Designing a nanobody against a Saccharothrix anti-sigma factor antagonist

The target is an anti-sigma factor antagonist from the bacterium Saccharothrix, or possibly one domain of it. The site is a mostly helical surface where hydrophobic side chains lie among several arginines.

Target sequence: MVDPVAGVTATITLHRSVSVVVVRGEVDAATVPVVHTALSAELDRHPRRLVVDLTGVEFIDPTGLRLLADTTQRGERSGTAVAVSASHLAVLRPMRLTGLDQAMTVRGSVDEAVTELLARRSG

Starting nanobody (VHH): EVQLVESGGGLVQAGGSLRLFCAASGFVPPFILTAWLRQAPGKRREWVALINSDGETAYADSVKDRFTISRDNAKNTVSLQMNSLKPEDTAIYFCARLLPDLDVLWGQGTQVTVSS

The predicted pose of the binder on its target:
Amino acid sequence: MVDPVAGVTATITLHRSVSVVVVRGEVDAATVPVVHTALSAELDRHPRRLVVDLTGVEFIDPTGLRLLADTTQRGERSGTAVAVSASHLAVLRPMRLTGLDQAMTVRGSVDEAVTELLARRSG
Amino acid sequence: EVQLVESGGGLVQAGGSLRLFCAASGFVPPFILTAWLRQAPGKRREWVALINSDGETAYADSVKDRFTISRDNAKNTVSLQMNSLKPEDTAIYFCARLLPDLDVLWGQGTQVTVSS
Repeated sequence: MVDPVAGVTATITLHRSVSVVVVRGEVDAATVPVVHTALSAELDRHPRRLVVDLTGVEFIDPTGLRLLADTTQRGERSGTAVAVSASHLAVLRPMRLTGLDQAMTVRGSVDEAVTELLARRSG
Repeated sequence: EVQLVESGGGLVQAGGSLRLFCAASGFVPPFILTAWLRQAPGKRREWVALINSDGETAYADSVKDRFTISRDNAKNTVSLQMNSLKPEDTAIYFCARLLPDLDVLWGQGTQVTVSS
């Protein structure tokens, strides 16, 4: 269910037993708190694997890019392998130009991101 | 505290050109990315043009081939050349800069108005 108040929704689900935070809408300075809350809640559970699903996101600004970088760094510190799924050029181009697509795992779909995380050795 | 300051906005007739500048008020650390974004009345904010520290660029499809983002390394400024302006380009234009420590600097915005 979409929460229209923030212009973005962030919901937690499972895909093949991997935690997925599904984001829809736009990720910018006004909406980042919604996404940050969902990501923090899931990271606090210390899952082995987390996918941040941005395939429903059609815009991300620099504040959103910061959130993605912070989320990945937090996962590294806490032992959570984090991947991002994204397909829109308005998301992929800023990630490429910042080098974030080299610093984090990015795949074109949730299933591909989950497959990548499951292929890594546990511990 | 370092702030970004946009300049160069104004009123222009359709088909005309403007050049926007994004400069810092003080010491400017190296940036990962500088972006121009815009917000038209009643519409969501959108990115317009991006440039990274290597000089690579990207543009929204709606402005491609009309707008050019560039960096002046000597002045550590970023500019946006806007040609063939349309009434649909009317918006407040903002610059933002992502720094290596992931901090984000924002400007206050400059108005661009394109009359038909």

Residues are numbered sequentially along each chain, not by an antibody scheme. On the target, one helical stretch supplies P62, T63, L65, R66, A69, D70 and Q73, and another supplies R93, P94, R96, L97, T98 and L100. Loops add E26, F59, I60 and D61. The starting nanobody meets the first stretch with CDR3 and the second with CDR1 and CDR2, while framework residues reach the loops.

Each variant is built on the best design so far, called the parent sequence, and compared with it. Every structure and outcome here is a computer prediction rather than a laboratory measurement.

1. Q: What do I32L+P100T, in CDR1 and CDR3, do? A: The modelled interface improves, and both mutations enter the parent sequence. Binder L32 rests against target T98 just as isoleucine did, and position 100 has no lasting contact as either proline or threonine. Elsewhere, binder L98 gains a contact with target L65. Removing the proline may let CDR3 settle differently, but neither mutation is tested alone.

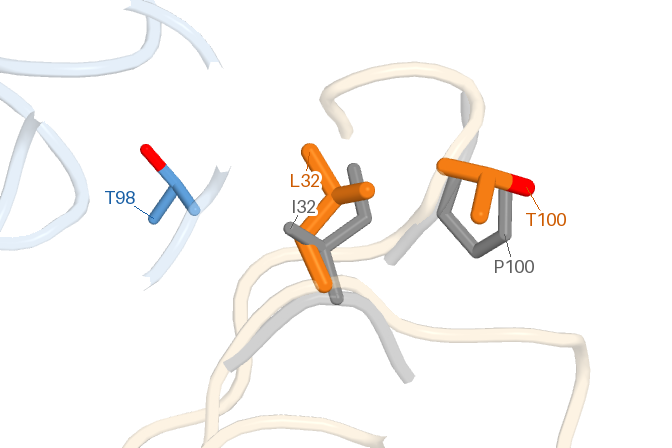
I32L+P100T near target T98, with old side chains in gray, new ones in orange and the target in blue. Only one of the repeated predictions is pictured each time, with dashes for its possible hydrogen bonds; a bond that most other predictions lack is treated as absent in the text.

2. Q: What happens with L33F in CDR1? A: It is predicted to be damaging and is not kept. Binder L33 lies against target L97 and T98, whereas phenylalanine keeps T98 and trades L97 for P62 and L65. Binder L32, L37 and W47 also lose their contacts with target T98, F59 and A90, respectively. The larger ring seems to find room at its neighbours' expense.

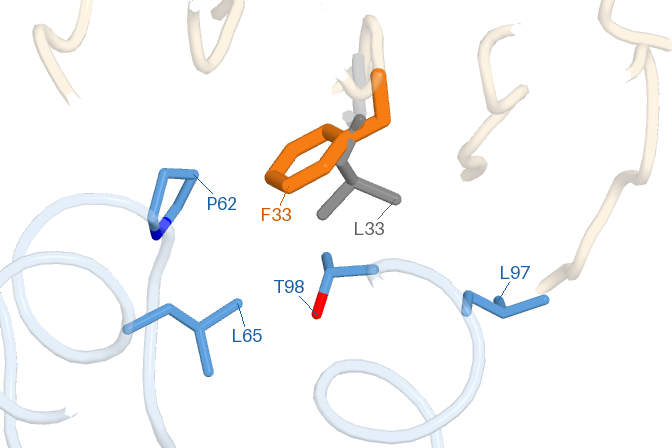
L33F with target P62, L65, L97 and T98.

3. Q: How do L50F+L98F, in CDR2 and CDR3, fare? A: The modelled interface deteriorates sharply, so the parent sequence stands. Binder F50 touches target P94 and L97, as leucine did. Binder F98 extends beyond target L65 to P62, R66, T98 and L100, while binder N52 no longer nestles against target L97. Touching more residues need not mean fitting better: the added bulk may crowd the interface, though the two rings cannot be judged separately.

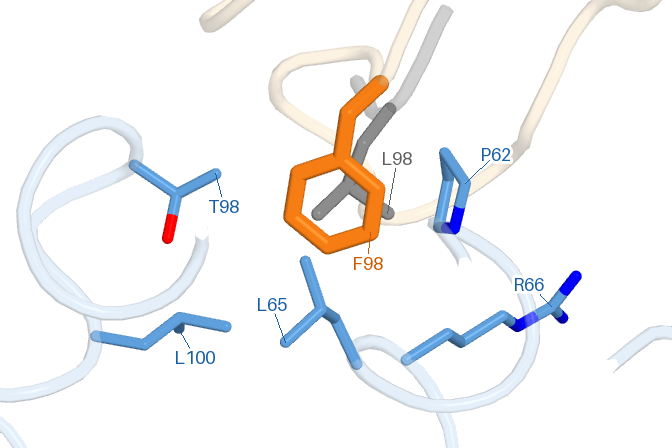
L98F with target P62, L65, R66, T98 and L100.

4. Q: What about E56D in CDR2, together with A96D+L98G in CDR3? A: This variant is predicted to be severely damaging and is dropped. It cannot be placed reliably on the target, so only the old contacts offer clues. In the parent sequence, binder E56 forms a salt bridge with target R96, binder A96 grazes target P62, and binder L98 meets target L65. Shortening the acid, putting a charge beside the proline and removing a hydrophobic side chain could each contribute.

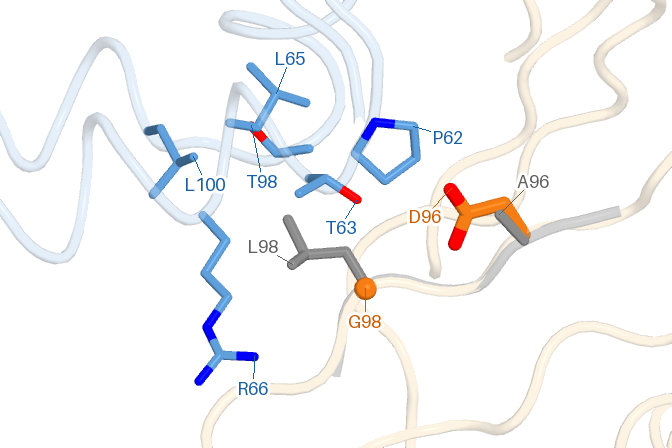
L98G+A96D laid onto the earlier design's pose, with target P62, T63, L65, R66, T98 and L100.

5. Q: What follows from L33A+D103S, in CDR1 and CDR3? A: The modelled interface deteriorates greatly, and neither mutation is kept. Binder A33 loses target L97 and only brushes T98, while S103 cannot make the aspartate's salt bridge with target R66. Binder L98 also shifts from target L65 to T98. Hydrophobic contact and a charge pair disappear together, so either loss may be responsible.

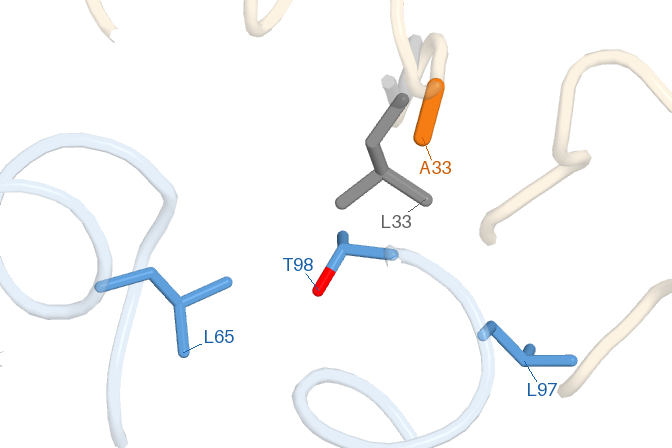
L33A with target L65, L97 and T98.

6. Q: What does L50A do in CDR2? A: It is predicted to be tolerated, with no clear gain, and the parent sequence stays. Leucine lies against target P94 and L97, whereas alanine only just reaches L97. Binder E56 picks up a contact with that same L97, perhaps compensating, and binder W47 loses target A90. The leucine at position 50 appears dispensable despite sitting in the interface.

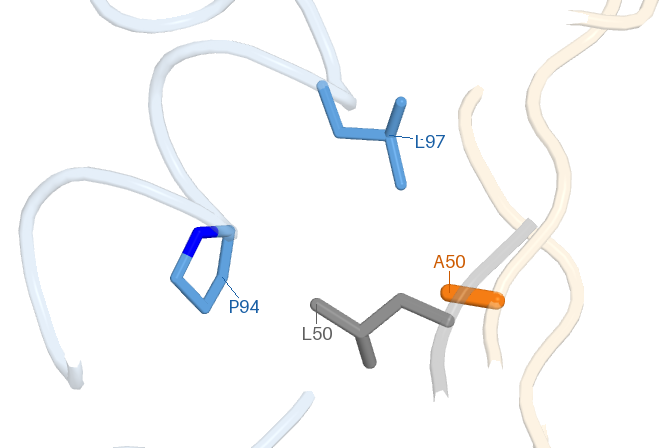
L50A with target P94 and L97.

7. Q: How does S53G, also in CDR2, turn out? A: The mutation is predicted to be advantageous and joins the parent sequence. Neither serine nor glycine holds a contact with the target, although binder A96 now settles against target P62. Glycine permits backbone angles that other residues disfavor, which might ease the CDR2 turn, but the contacts give no direct explanation.

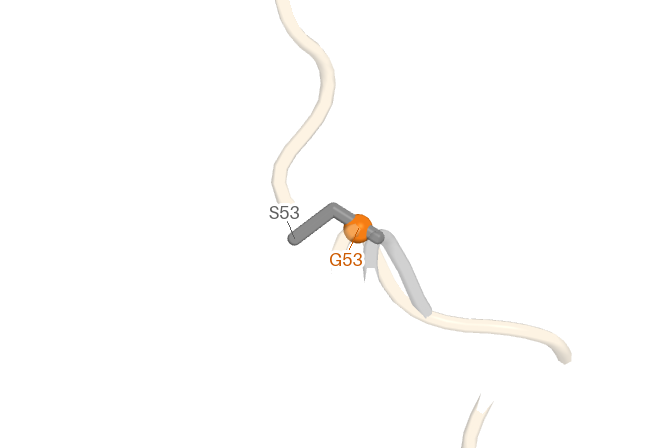
S53G, with no target residue close enough to be drawn.

8. Q: What does L50A do now that G53 is in place? A: The modelled interface is essentially unchanged, and the mutation is not adopted. As before, alanine gives up target P94 and keeps only a faint touch on L97, and binder W47 loses target A90. The repeat supports the idea that position 50 needs little bulk.

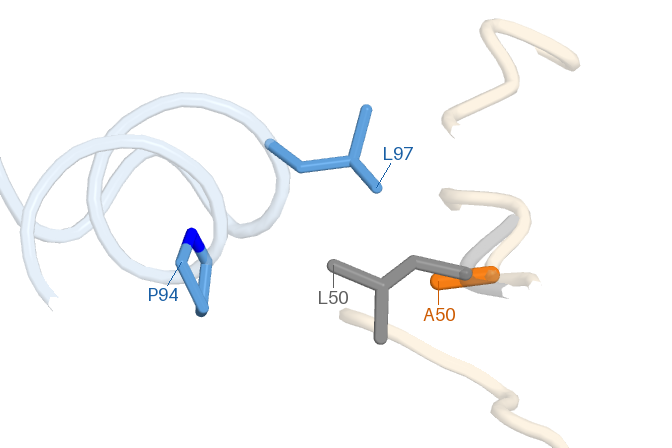
L50A in the G53 background, with target P94 and L97.

9. Q: What comes of A96W+D103E in CDR3? A: The modelled interface deteriorates, leaving the parent sequence as it is. Binder W96 keeps target P62 and adds L65. Binder D103 by now only skims target R66, and glutamate does the same. The framework contacts rearrange: binder R45 gains a salt bridge with target E26, binder R44 stops resting against that residue, and binder W106 loses a hydrogen bond to target T63. This suggests that the bulky tryptophan nudges the nanobody out of position, though its effect is not isolated.

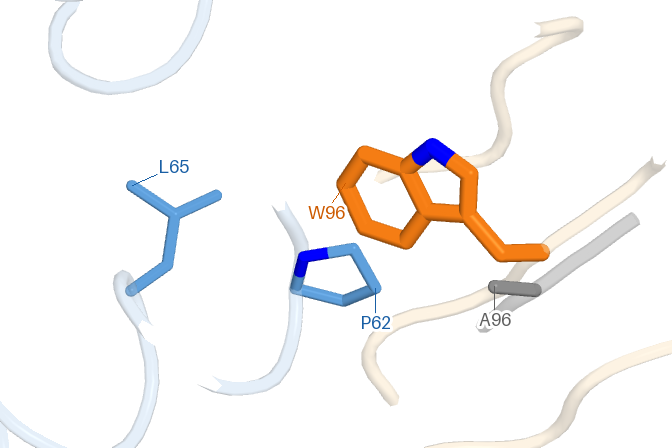
A96W with target P62 and L65.

10. Q: How about Y59R+L98G, in CDR2 and CDR3? A: The pair is predicted to be highly damaging and is discarded. No dependable binding arrangement emerges. In the parent sequence, the backbone of binder Y59 hydrogen-bonds to target R93, and binder L98 now leans on target R66. An arginine near R93 may be repelled, while glycine removes the leucine's contact surface and may loosen CDR3. Both variants containing L98G lack a reliable placement, although both carry other mutations.

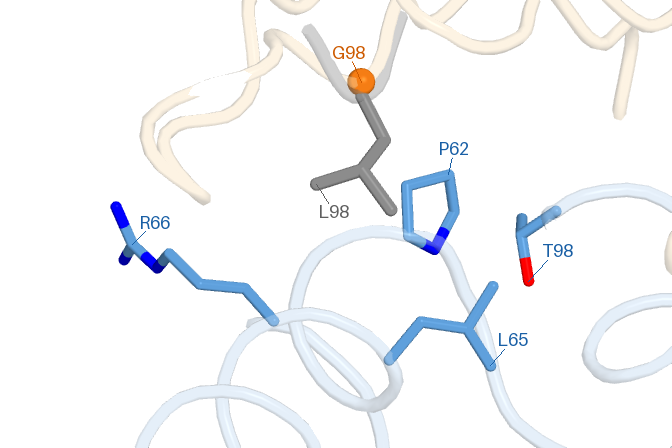
L98G laid onto the earlier design's pose, with target P62, L65, R66 and T98.

11. Q: What results from L50A+Y59P in CDR2, together with D101N in CDR3? A: The modelled interface improves, and all three pass into the parent sequence. Binder A50 again makes only glancing contact with target L97, and binder W47 again loses target A90. Binder P59 lacks the backbone hydrogen bond to target R93, and position 101 has no persistent contact before or after. These contacts do not explain the gain. Since L50A alone is neutral, the benefit probably involves Y59P, D101N or the combination.

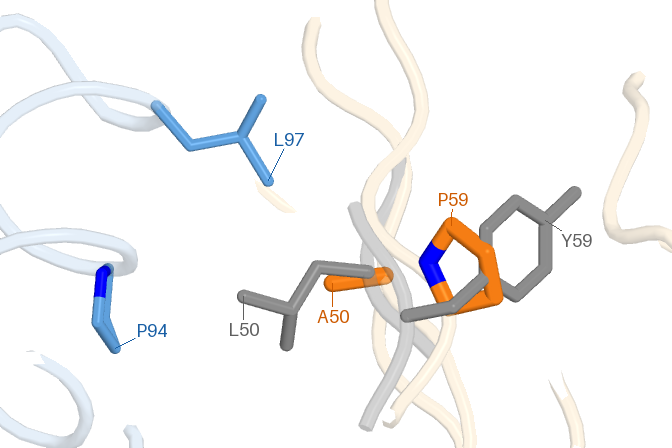
L50A+Y59P with target P94 and L97.

12. Q: Where does L33D in CDR1, combined with L98F+V104F in CDR3, lead? A: It is predicted to be severely damaging, and nothing is carried forward. The variant finds no convincing position on the target. In the parent sequence, binder L33 covers target L97 and T98, binder L98 meets target R66, and binder V104 sits against target P62 and R66. Burying an aspartate against a leucine is likely to be costly, and two new rings may overfill the space around R66.

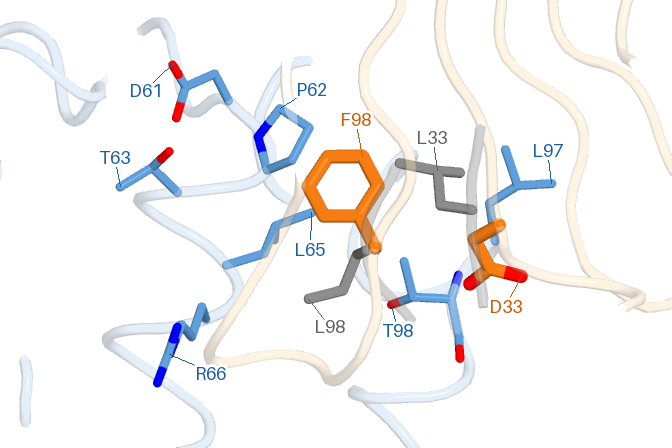
L98F+L33D laid onto the earlier design's pose, with target D61, P62, T63, L65, R66, L97 and T98.

13. Q: What is the effect of L33F+L98M, in CDR1 and CDR3? A: The modelled interface deteriorates, and the parent sequence is retained. Binder F33 again exchanges target L97 for P62 and L65, while M98 keeps target R66 and adds L65. Some contacts appear elsewhere, but binder L37 moves from target F59 to P62, and binder W106 loses target D61. The resemblance to L33F alone suggests that the ring could account for the result, leaving methionine's effect uncertain.

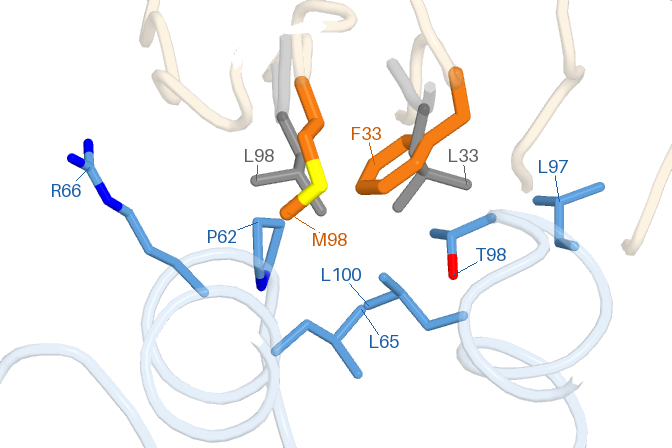
L98M+L33F with target P62, L65, R66, L97, T98 and L100.

14. Q: How does A50Y in CDR2 fare alongside L98F+V104N in CDR3? A: The combination is predicted to be strongly damaging and is set aside. Binder Y50 restores contact with target P94 and L97, and F98 again spreads across target P62, L65, R66, T98 and L100. Binder N104 keeps target P62 and hydrogen-bonds to the backbone of T63, but gives up R66. Meanwhile, binder W106 loses its hydrogen bond to target T63, and binder A96 loses target P62. The new contacts seem to displace more useful ones.

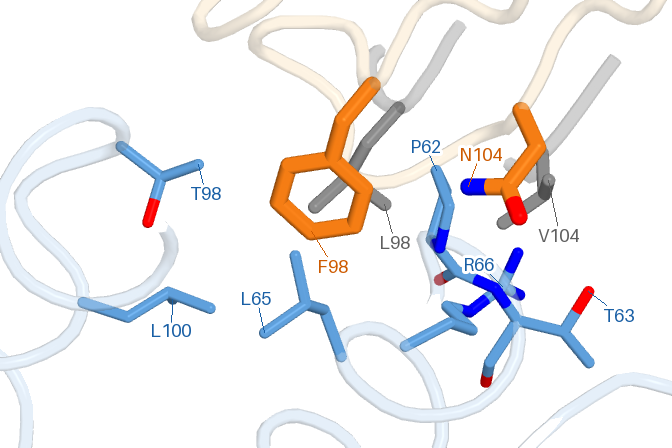
L98F+V104N with target P62, T63, L65, R66, T98 and L100.

15. Q: What does N52L do in CDR2? A: The modelled interface deteriorates sharply, so asparagine stays. Binder N52 both rests against target L97 and hydrogen-bonds to its backbone. Leucine keeps the touch, but its side chain cannot make the bond. Among other shifts, binder E56 loses target L97 and binder L98 loses target R66. Because this mutation comes alone, it is good evidence that the amide matters, probably by holding CDR2 in register.

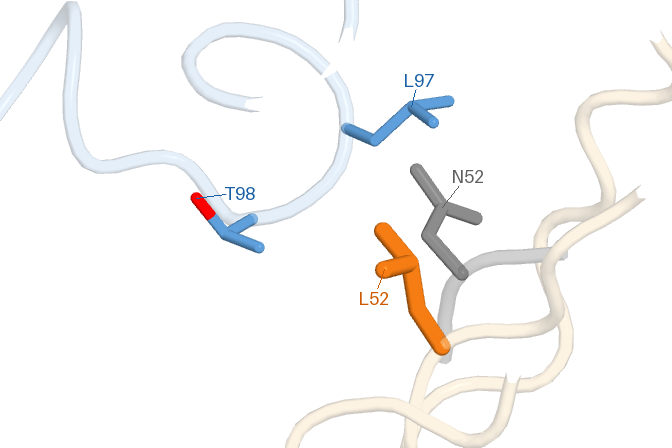
N52L with target L97 and T98.

16. Q: What happens with L32Y in CDR1? A: It is predicted to be damaging and is not kept. Binder L32 by now only brushes target L97 and T98, and tyrosine does no more. The larger side chain gains nothing visible, but the contacts do not reveal why it costs something.

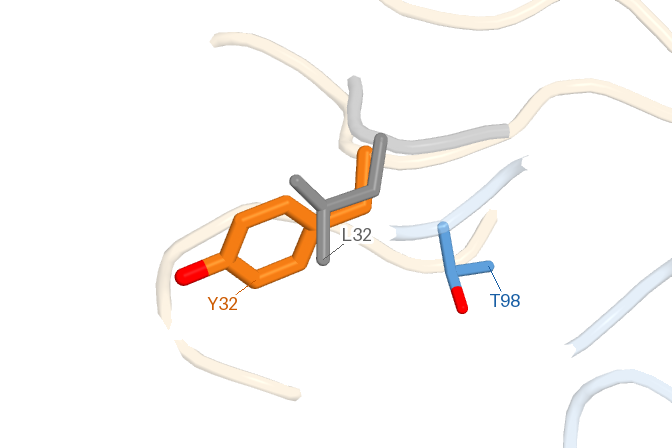
L32Y with target T98.

The best design overall is variant 11, which carries I32L+L50A+S53G+Y59P+P100T+D101N. Its modelled interface improves greatly on the starting one and is predicted with confidence.

Final sequence: EVQLVESGGGLVQAGGSLRLFCAASGFVPPFLLTAWLRQAPGKRREWVAAINGDGETAPADSVKDRFTISRDNAKNTVSLQMNSLKPEDTAIYFCARLLTNLDVLWGQGTQVTVSS

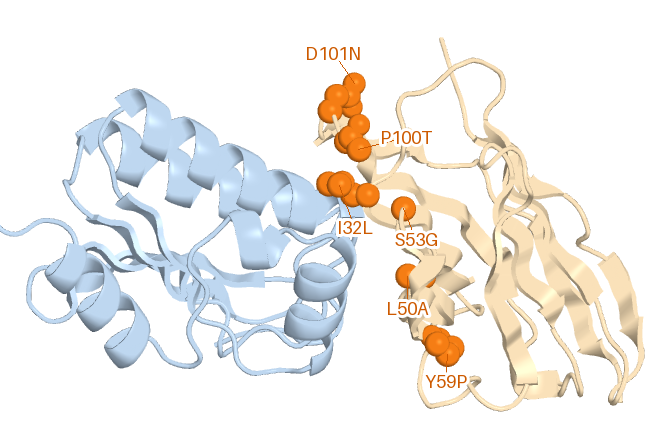
The final complex, with the target in pale blue, the binder in pale orange and side chains that differ from the start as orange spheres.

What does this target want from a binder? The predictions favor modestly sized aliphatic side chains against its helices: binder L33 on target L97 and T98, A96 and V104 on target P62, L98 and V104 along target R66, and L102 on target A69. They also favor asparagine at binder position 52, bonded to the backbone of target L97.

In the final model, the framework supplies the aromatic contacts. Binder W47 spans target F59 to P62 as well as P94, and hydrogen-bonds to the I60 backbone. Binder W106 covers target D61 and P62 and bonds to T63. Binder L37 adds a contact with target F59, and salt bridges join binder R44, E56 and D61 to target E26, R96 and R93, respectively. None of these residues is tested alone.

The predictions disfavor phenylalanine at binder position 33, leucine at 52 and tyrosine at 32. With less certainty, because the mutations come in groups, they also disfavor shrinking or charging L33 and replacing A96, L98 or V104. Position 50 can be small. The favored approach is to preserve the central contacts, avoid crowding them with new rings, and explore positions with little or no side-chain contact, such as 53, 59, 100 and 101.